Reshaping a nanobody against a phage head-tail adapter protein

The target was a phage head-tail adapter protein from Loktanella sp. 3ANDIMAR09, or possibly one domain of it. The site combined a strand surface, rich in aromatic and positively charged side chains, with neighbouring loops. The binder was a 119-residue nanobody.

Target sequence: MLSEEIAFYPLTGNTPDAARQKTTLRAVVRIGTGDNSSVTGGTSRGWGTRLSAGKGQAHVRRSGQVIPDFRKHDKVRLVDRVGQPFFEILTVHDGPSERIVLELGAT

Starting nanobody: QVQLVESGGGLVQPGGSLRLSCAASGSSVTFDNMGWYRQAPGEQRESVASMTSSGIRLYADSVKGRFTISRDNAKNTVALQMNSLKPEDTAVYYCHALRDTEVGYWQYWGQGTQVTVSS

Modelled complex:
Amino acid sequence: MLSEEIAFYPLTGNTPDAARQKTTLRAVVRIGTGDNSSVTGGTSRGWGTRLSAGKGQAHVRRSGQVIPDFRKHDKVRLVDRVGQPFFEILTVHDGPSERIVLELGAT
Amino acid sequence: QVQLVESGGGLVQPGGSLRLSCAASGSSVTFDNMGWYRQAPGEQRESVASMTSSGIRLYADSVKGRFTISRDNAKNTVALQMNSLKPEDTAVYYCHALRDTEVGYWQYWGQGTQVTVSS
Repeated sequence: MLSEEIAFYPLTGNTPDAARQKTTLRAVVRIGTGDNSSVTGGTSRGWGTRLSAGKGQAHVRRSGQVIPDFRKHDKVRLVDRVGQPFFEILTVHDGPSERIVLELGAT
Repeated sequence: QVQLVESGGGLVQPGGSLRLSCAASGSSVTFDNMGWYRQAPGEQRESVASMTSSGIRLYADSVKGRFTISRDNAKNTVALQMNSLKPEDTAVYYCHALRDTEVGYWQYWGQGTQVTVSS
């Protein structure tokens, strides 16, 4: 699988977290064609749009790059994809493996 | 206060063309990304095309070769030329803009313009 560039947005609530830096890094990202799952939230109606709960994963290799402090509710932007969509980090799996796995939900 | 206003939607026969325009008001800054999403009845909203302030254009596979995105950064406008339209292009089309700064990011959405491709 090919890696891609992502932009990482460390947040506290909906504002930048002053203690952590916005940065870019490489990840292998898979975004599923999913339903509006309750795991990542529900649907909402905007004025001509729908917020849907997507799902996906980003696999971040520890070697070859500086690993930021990922936390739940931070966001990532897929800068190489059409629309440069944003996703919310729902869960961070930072175990003993060579990769960190970020569970992603739609915003 | 940033507002995005779409125009150019309408009814067109299959094989026809439409040009969508979107103007941003209430800001003099160049947006980092502008583009178009669409949503058909019963479908999830999907990104159609986007263009960065530096000129990188990206397209959904379903529209490549038929749709062309363009921007005028000085006027904060983005346009989508839609050629060879098909019934499956029928949707509400939404303008989208991203402003990404050192202190935060903001996304803006238009109200949408209907495109209907039907005999």

Residues are numbered sequentially along each chain, not by an antibody scheme. All structures were predicted, and every outcome came from comparing the scores of modelled interfaces, with nothing measured.

The target's strands contributed Tyr9, Lys55, Lys75, Arg77 and Phe86, and its loops contributed Pro16, Lys22 and the stretch from Asp80 to Pro85. At the start, the nanobody's CDR3 loop lay against Tyr9, Lys22, Lys75, Arg77 and Phe86. Its CDR1, CDR2 and framework met the stretch from Asp80 to Gln84.

A script chose the changes, all of them in the nanobody. Each design was built on, and compared with, the incumbent: the best design up to that point.

1. The double change p.Tyr59Arg/p.Asp100Tyr ranked worse than the starting design. In CDR3, Asp100 had formed salt bridges with the target's Lys22 and Arg77 and had hydrogen-bonded to and rested against its Tyr9. Tyr59, in CDR2, had only grazed the target's Val82. The variant could not be placed reliably. Losing a negative charge between two positive ones was the likelier cause, although the two changes were not separated.

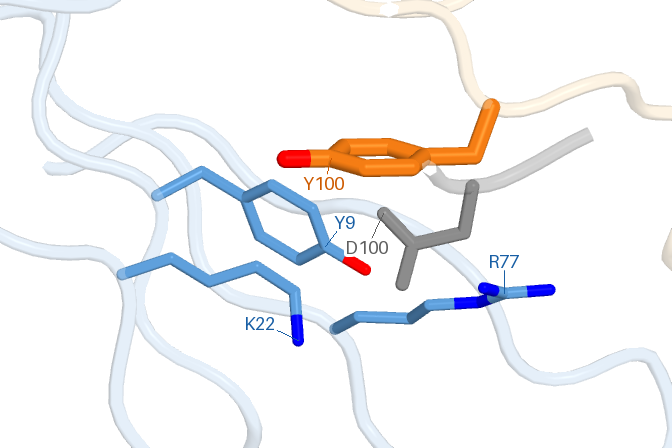
The p.Asp100Tyr change beside the target's Tyr9, Lys22 and Arg77, with the old side chain gray, the new one orange and target residues blue. The close-ups each come from a single predicted structure, whose polar contacts are dashed; the description keeps to bonds found in a majority of the models.

2. With p.Glu102Asp, predicted affinity was about the same, and the incumbent stayed. Both acids at this CDR3 position only brushed the target's Lys22. The pose shifted, but shortening a peripheral side chain while keeping its charge apparently mattered little.

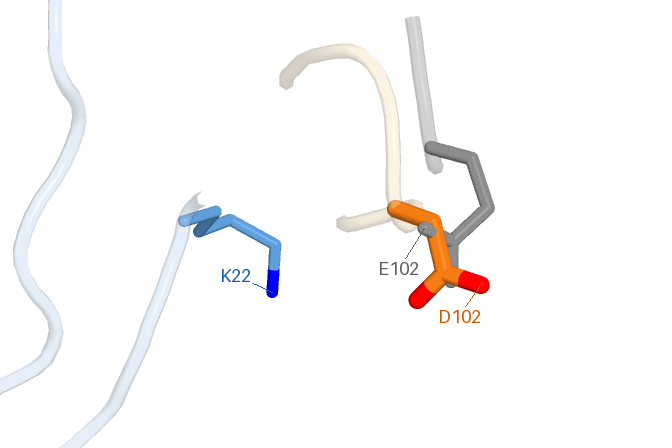
The p.Glu102Asp change with the target's Lys22.

3. The p.Leu98Ile design ranked far better and became the incumbent. Isoleucine lay against the target's Arg77 and Phe86, as leucine had at this CDR3 position, while the framework's Ser47 lost a hydrogen bond to the backbone of target Gly83. These contacts did not explain the gain. Isoleucine branches closer to the backbone, which may have improved the fit or steadied the base of the loop.

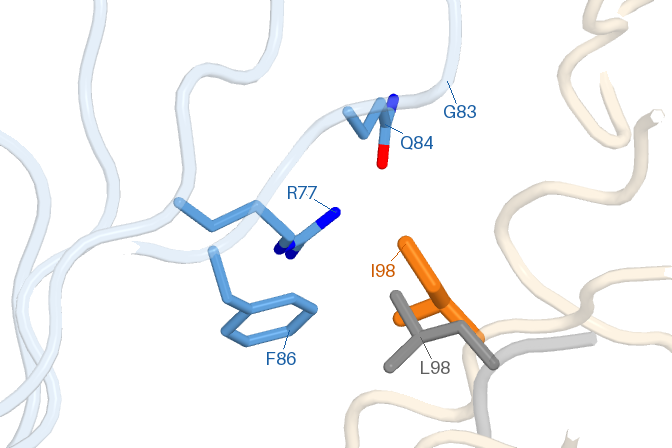
The p.Leu98Ile change with the target's Arg77, Gly83, Gln84 and Phe86.

4. Introducing p.Asp100Trp was expected to reduce affinity sharply, and the change was dropped. No trustworthy pose emerged to replace the one in which aspartate engaged the target's Tyr9, Lys22 and Arg77. Like tyrosine before it, tryptophan is bulky and uncharged, so both results suggested that this spot suited a compact acid.

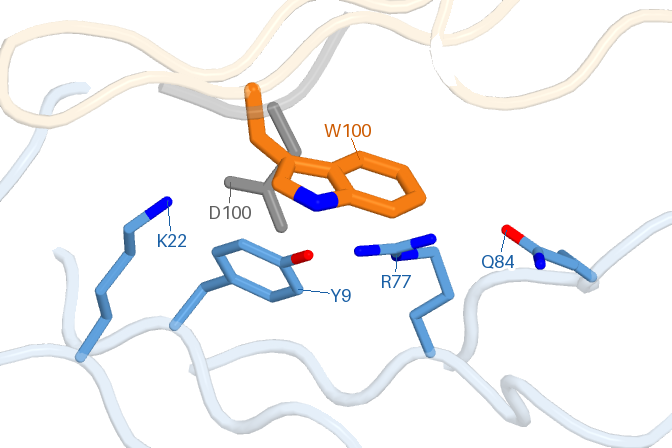
The p.Asp100Trp variant laid onto the earlier design's pose, with the target's Tyr9, Lys22, Arg77 and Gln84.

5. Predicted affinity increased with p.Arg99Tyr/p.Val103Asp, and both CDR3 changes were carried forward. Neither residue at position 99 held a steady contact with the target. Asp103 settled against the target's Pro16, which valine had scarcely reached. The backbone of nanobody Gly104 gained a hydrogen bond to target Lys22, while Asp100 stopped leaning on Tyr9. Removing a positive charge and adding a negative one may have suited this basic surface, but neither change could be credited alone.

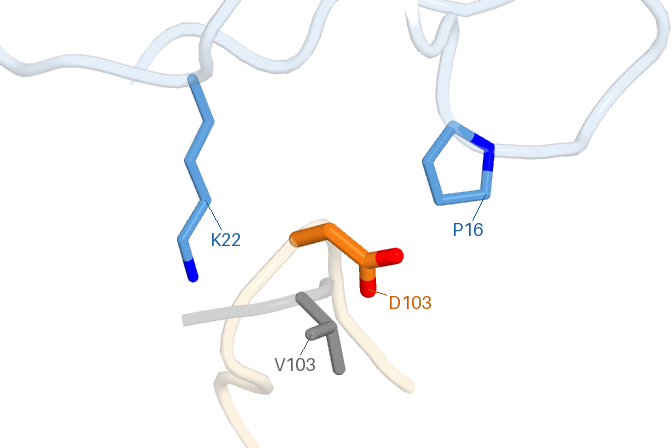
The p.Val103Asp change with the target's Pro16 and Lys22.

6. The p.Ile98Val/p.Gly104Ser design was inferior by the score and was set aside. In the incumbent, Ile98 touched the target's Arg77, Gln84 and Phe86; valine, one carbon smaller, no longer reached Gln84. Ser104 kept the backbone hydrogen bond to target Lys22 and added a contact with Pro16. Poorer filling at 98 or the loss of glycine's flexibility at 104 could have been responsible.

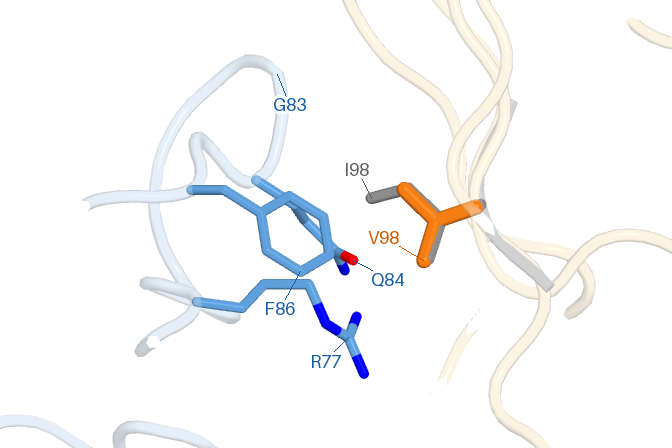
The p.Ile98Val change with the target's Arg77, Gly83, Gln84 and Phe86.

7. After p.Thr101Gln, predicted affinity decreased steeply, so threonine stayed. The backbone at this CDR3 position still hydrogen-bonded to the target's Lys22, but the pose moved. The nanobody's Asp103 came away from target Pro16, and its Asp100 regained close contact with Tyr9. The short, branched threonine may have helped shape the loop in a way that glutamine could not.

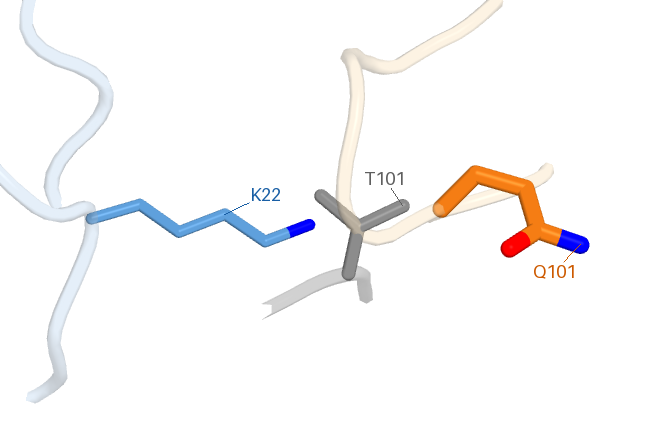
The p.Thr101Gln change with the target's Lys22.

8. The p.Tyr105Arg design ranked far worse and was discarded. The tyrosine ring, in CDR3, had nestled against the target's Tyr9, Lys75 and Phe86, whereas the arginine variant had no dependable placement. A plausible reading was that the change removed a ring from an aromatic patch and brought a positive charge close to Lys75.

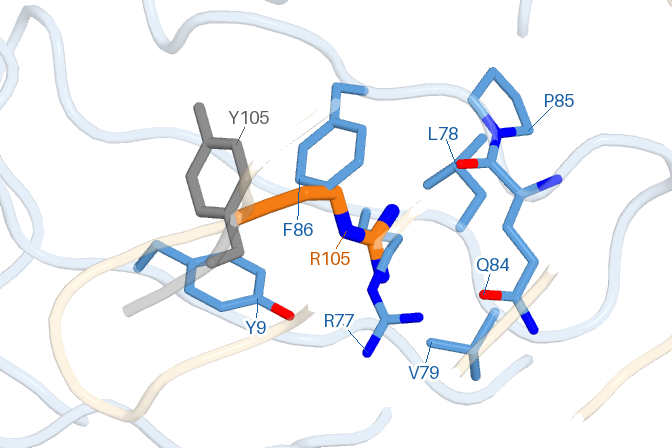
The p.Tyr105Arg variant laid onto the earlier design's pose, with the target's Tyr9, Arg77, Leu78, Val79, Gln84, Pro85 and Phe86.

9. Together, p.Tyr59Gln/p.Tyr105Ala were expected to reduce affinity, and neither was kept. Gln59 skimmed the target's Val82 as tyrosine had. Ala105 still touched Tyr9 and Phe86 but fell short of Lys75. As the pose shifted, the framework's Gln44 gained a hydrogen bond to the backbone of target Gly34, while CDR3 lost the contact from Asp103 to Pro16 and the bond from Gly104 to Lys22. The missing ring at 105 was the more likely cause, though it was not isolated.

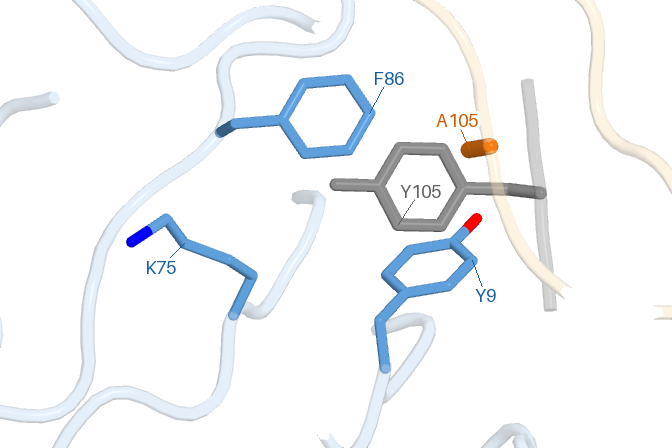
The p.Tyr105Ala change with the target's Tyr9, Lys75 and Phe86.

10. By the score, p.Thr101Met was far inferior, and the incumbent stood. Methionine preserved this position's backbone hydrogen bond to the target's Lys22, but nanobody Gly104 lost its own. A polar and a nonpolar replacement, both longer than threonine, had now each disturbed a contact further along CDR3. That pointed to a role for threonine in holding the loop's shape.

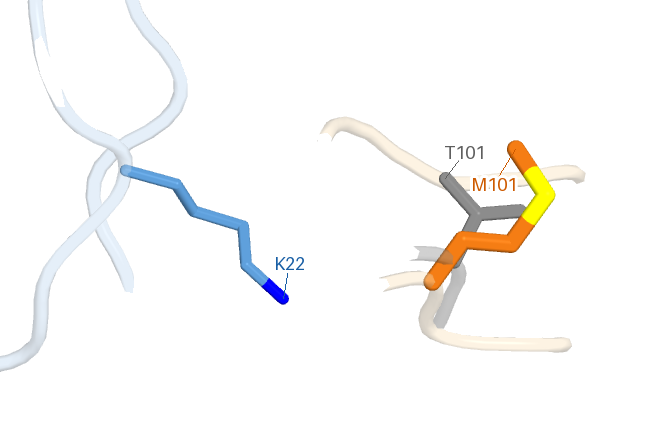
The p.Thr101Met change with the target's Lys22.

11. Predicted affinity decreased greatly with p.Ser50Leu/p.Leu58Phe, so neither CDR2 change was retained. Ser50 had hydrogen-bonded to the backbone of the target's Gly83, and Leu58 had rested on Arg81 and Val82. The variant's pose was too uncertain to interpret. Leucine cannot make serine's side-chain hydrogen bond, and both replacements added bulk beside the target loop, so either could have done the damage.

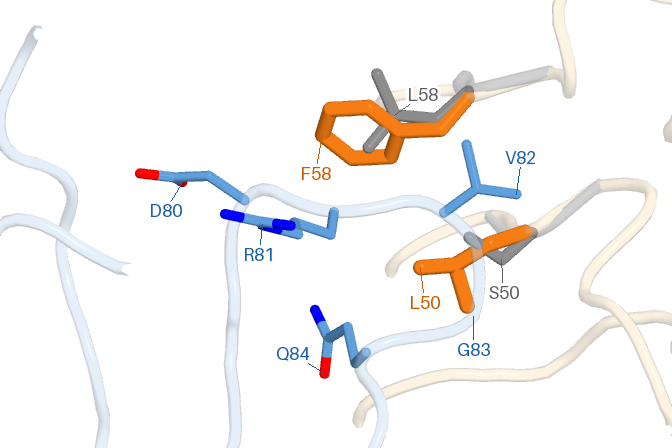
The p.Ser50Leu/p.Leu58Phe variant laid onto the earlier design's pose, with the target's Asp80 through Gln84.

12. The pair p.Ser50Ala/p.Tyr59His ranked far worse and was not adopted. Again the complex could not be modelled with confidence. Alanine is too small to cause crowding, but it lacks the hydroxyl with which Ser50 had reached the backbone of target Gly83. Since Tyr59 had made only a glancing contact with Val82, suspicion fell on the lost hydroxyl, though this design alone could not settle it.

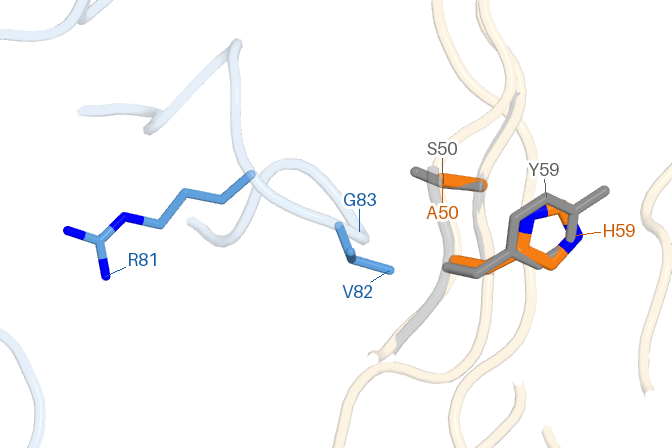
The p.Ser50Ala/p.Tyr59His variant laid onto the earlier design's pose, with the target's Arg81, Val82 and Gly83.

13. The change p.Trp106Val was expected to enhance affinity, and this design took over as incumbent. Neither side chain at this CDR3 position had a persistent contact with the target, and the nanobody's Ile98 even lost touch with target Arg77. The contacts therefore offered no explanation. An indirect effect on how CDR3 folded was one possibility.

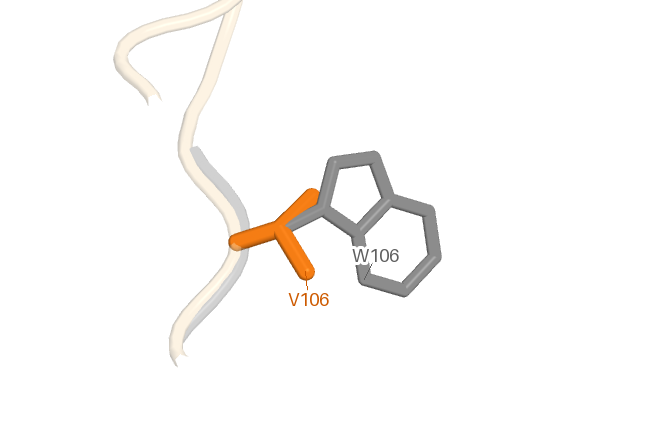
The p.Trp106Val change, with no target residue close enough to be drawn.

14. With p.Leu58Tyr/p.Gln107Glu, the design was far inferior by the score and was dropped. Leu58 had sat against the target's Arg81 and Val82, and Gln107, in CDR3, against Phe86. No reliable pose was found for the variant. A ring at 58 may have crowded the target loop, or a charge at 107 may have been unwelcome beside phenylalanine. Both designs with an aromatic residue at 58 had fared badly, but each carried a second change.

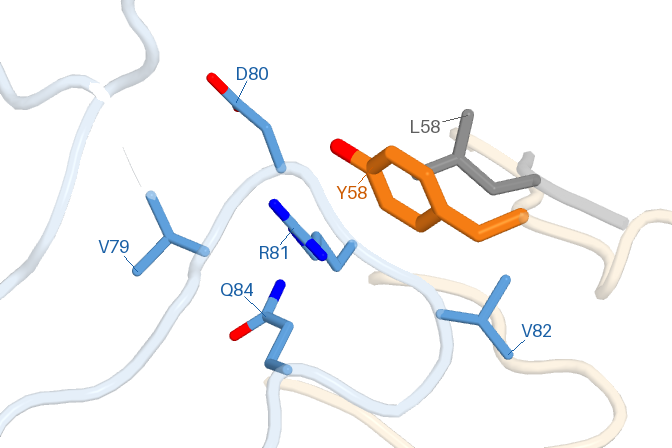
The p.Leu58Tyr change with the target's Val79, Asp80, Arg81, Val82 and Gln84.

15. On its own, p.Ser50Arg ranked far worse, and serine remained. The pose in which Ser50 bonded to the backbone of target Gly83 gave way to an uncertain one. Designs with leucine, alanine or arginine here had all lost a well-defined pose. Those residues differ in size and charge, so their shared lack of a short hydroxyl-bearing side chain was the simplest explanation.

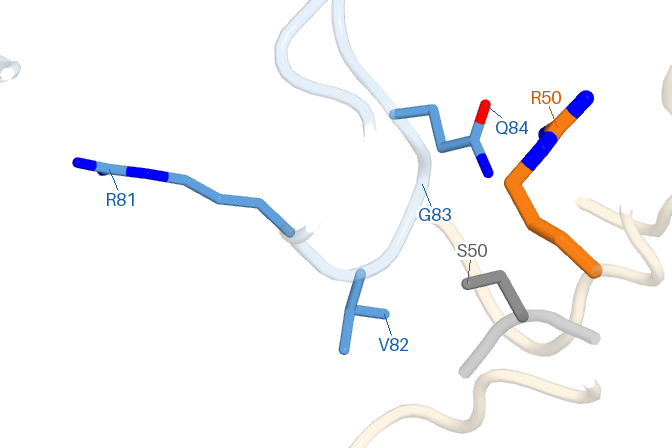
The p.Ser50Arg change with the target's Arg81, Val82, Gly83 and Gln84.

16. A large decrease in predicted affinity followed p.Asn33Gln, which was not kept. In CDR1, Asn33 had rested against the target's Gln84. Glutamine retained that contact, touched Gly83 as well and hydrogen-bonded to its backbone. The added contacts did not account for the decline, although the longer side chain may have fitted awkwardly beside the loop.

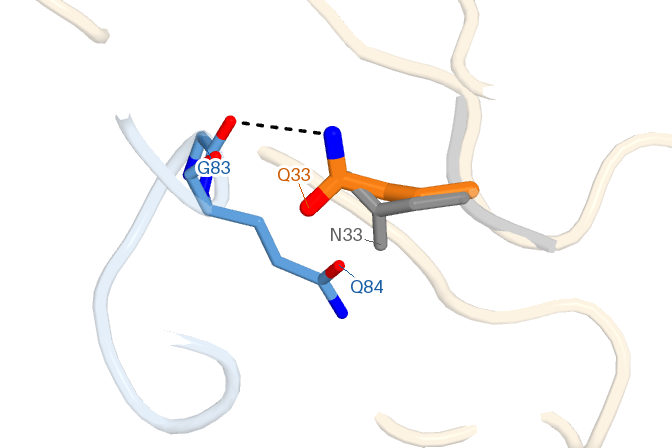
The p.Asn33Gln change with the target's Gly83 and Gln84.

17. Alone, p.Tyr59His ranked about level with the incumbent and did not replace it. Histidine, like tyrosine, just grazed the target's Val82. Although the incumbent had changed at position 106 in the meantime, this result suggested that p.Ser50Ala was behind the large drop in design 12.

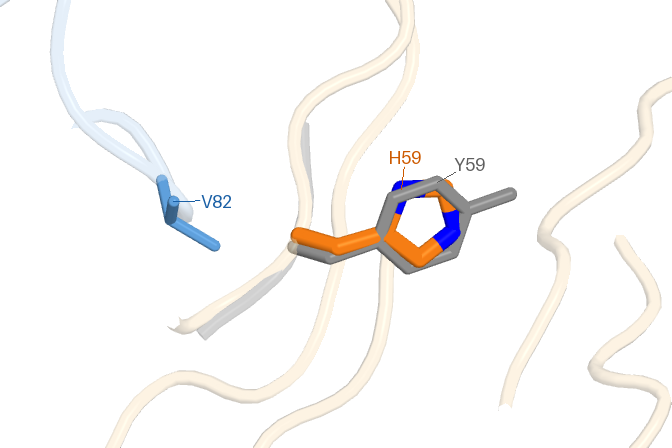
The p.Tyr59His change with the target's Val82.

The best design overall was design 13, carrying p.Leu98Ile/p.Arg99Tyr/p.Val103Asp/p.Trp106Val. It ranked far better than the start, and its interface was predicted with confidence. All four changes lay in CDR3.

Final nanobody: QVQLVESGGGLVQPGGSLRLSCAASGSSVTFDNMGWYRQAPGEQRESVASMTSSGIRLYADSVKGRFTISRDNAKNTVALQMNSLKPEDTAVYYCHAIYDTEDGYVQYWGQGTQVTVSS

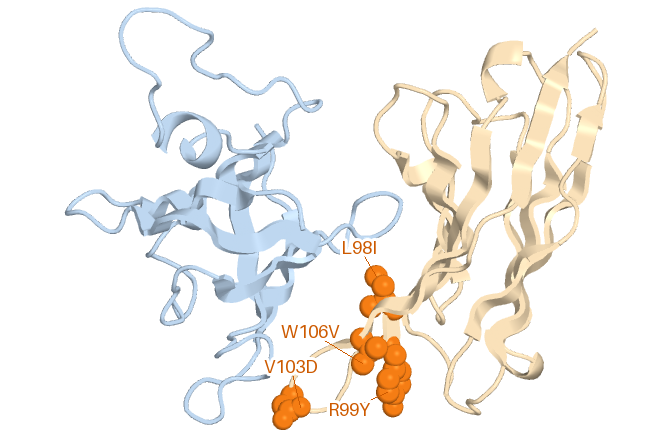
The whole final complex, with the target pale blue, the nanobody pale orange and side chains that differ from the start shown as orange spheres.

For this target, the predictions favored a CDR3 that matched both the charged and the aromatic parts of the site. They favored a compact acid at nanobody position 100, bridging the target's Lys22 and Arg77 and hydrogen-bonding to Tyr9. They also favored isoleucine at 98 against Phe86, and tyrosine at 105 against Tyr9, Lys75 and Phe86. Thr101 and Gly104 offered their backbones to Lys22, Asp103 met Pro16, and Gln107 lay on Phe86. Tyr99, which arrived together with Asp103, and Val106 belonged to the favored loop without steadily touching the target.

Beside the target's Arg81 to Gln84 loop, the predictions favored keeping what was already there: serine at 50 for the backbone of Gly83, asparagine at 33 against Gln84 and, less certainly, leucine at 58 against Arg81 and Val82. The framework added hydrogen bonds from Tyr37 to Gly83, Ser47 to Val82 and Gln44 to Lys55, though these positions were never varied.

Histidine at 59 and aspartate at 102 made little predicted difference. The things to avoid, by these predictions, were aromatic bulk at 100, long side chains at 101, arginine and probably alanine at 105, a longer amide at 33, and loss of the hydroxyl at 50.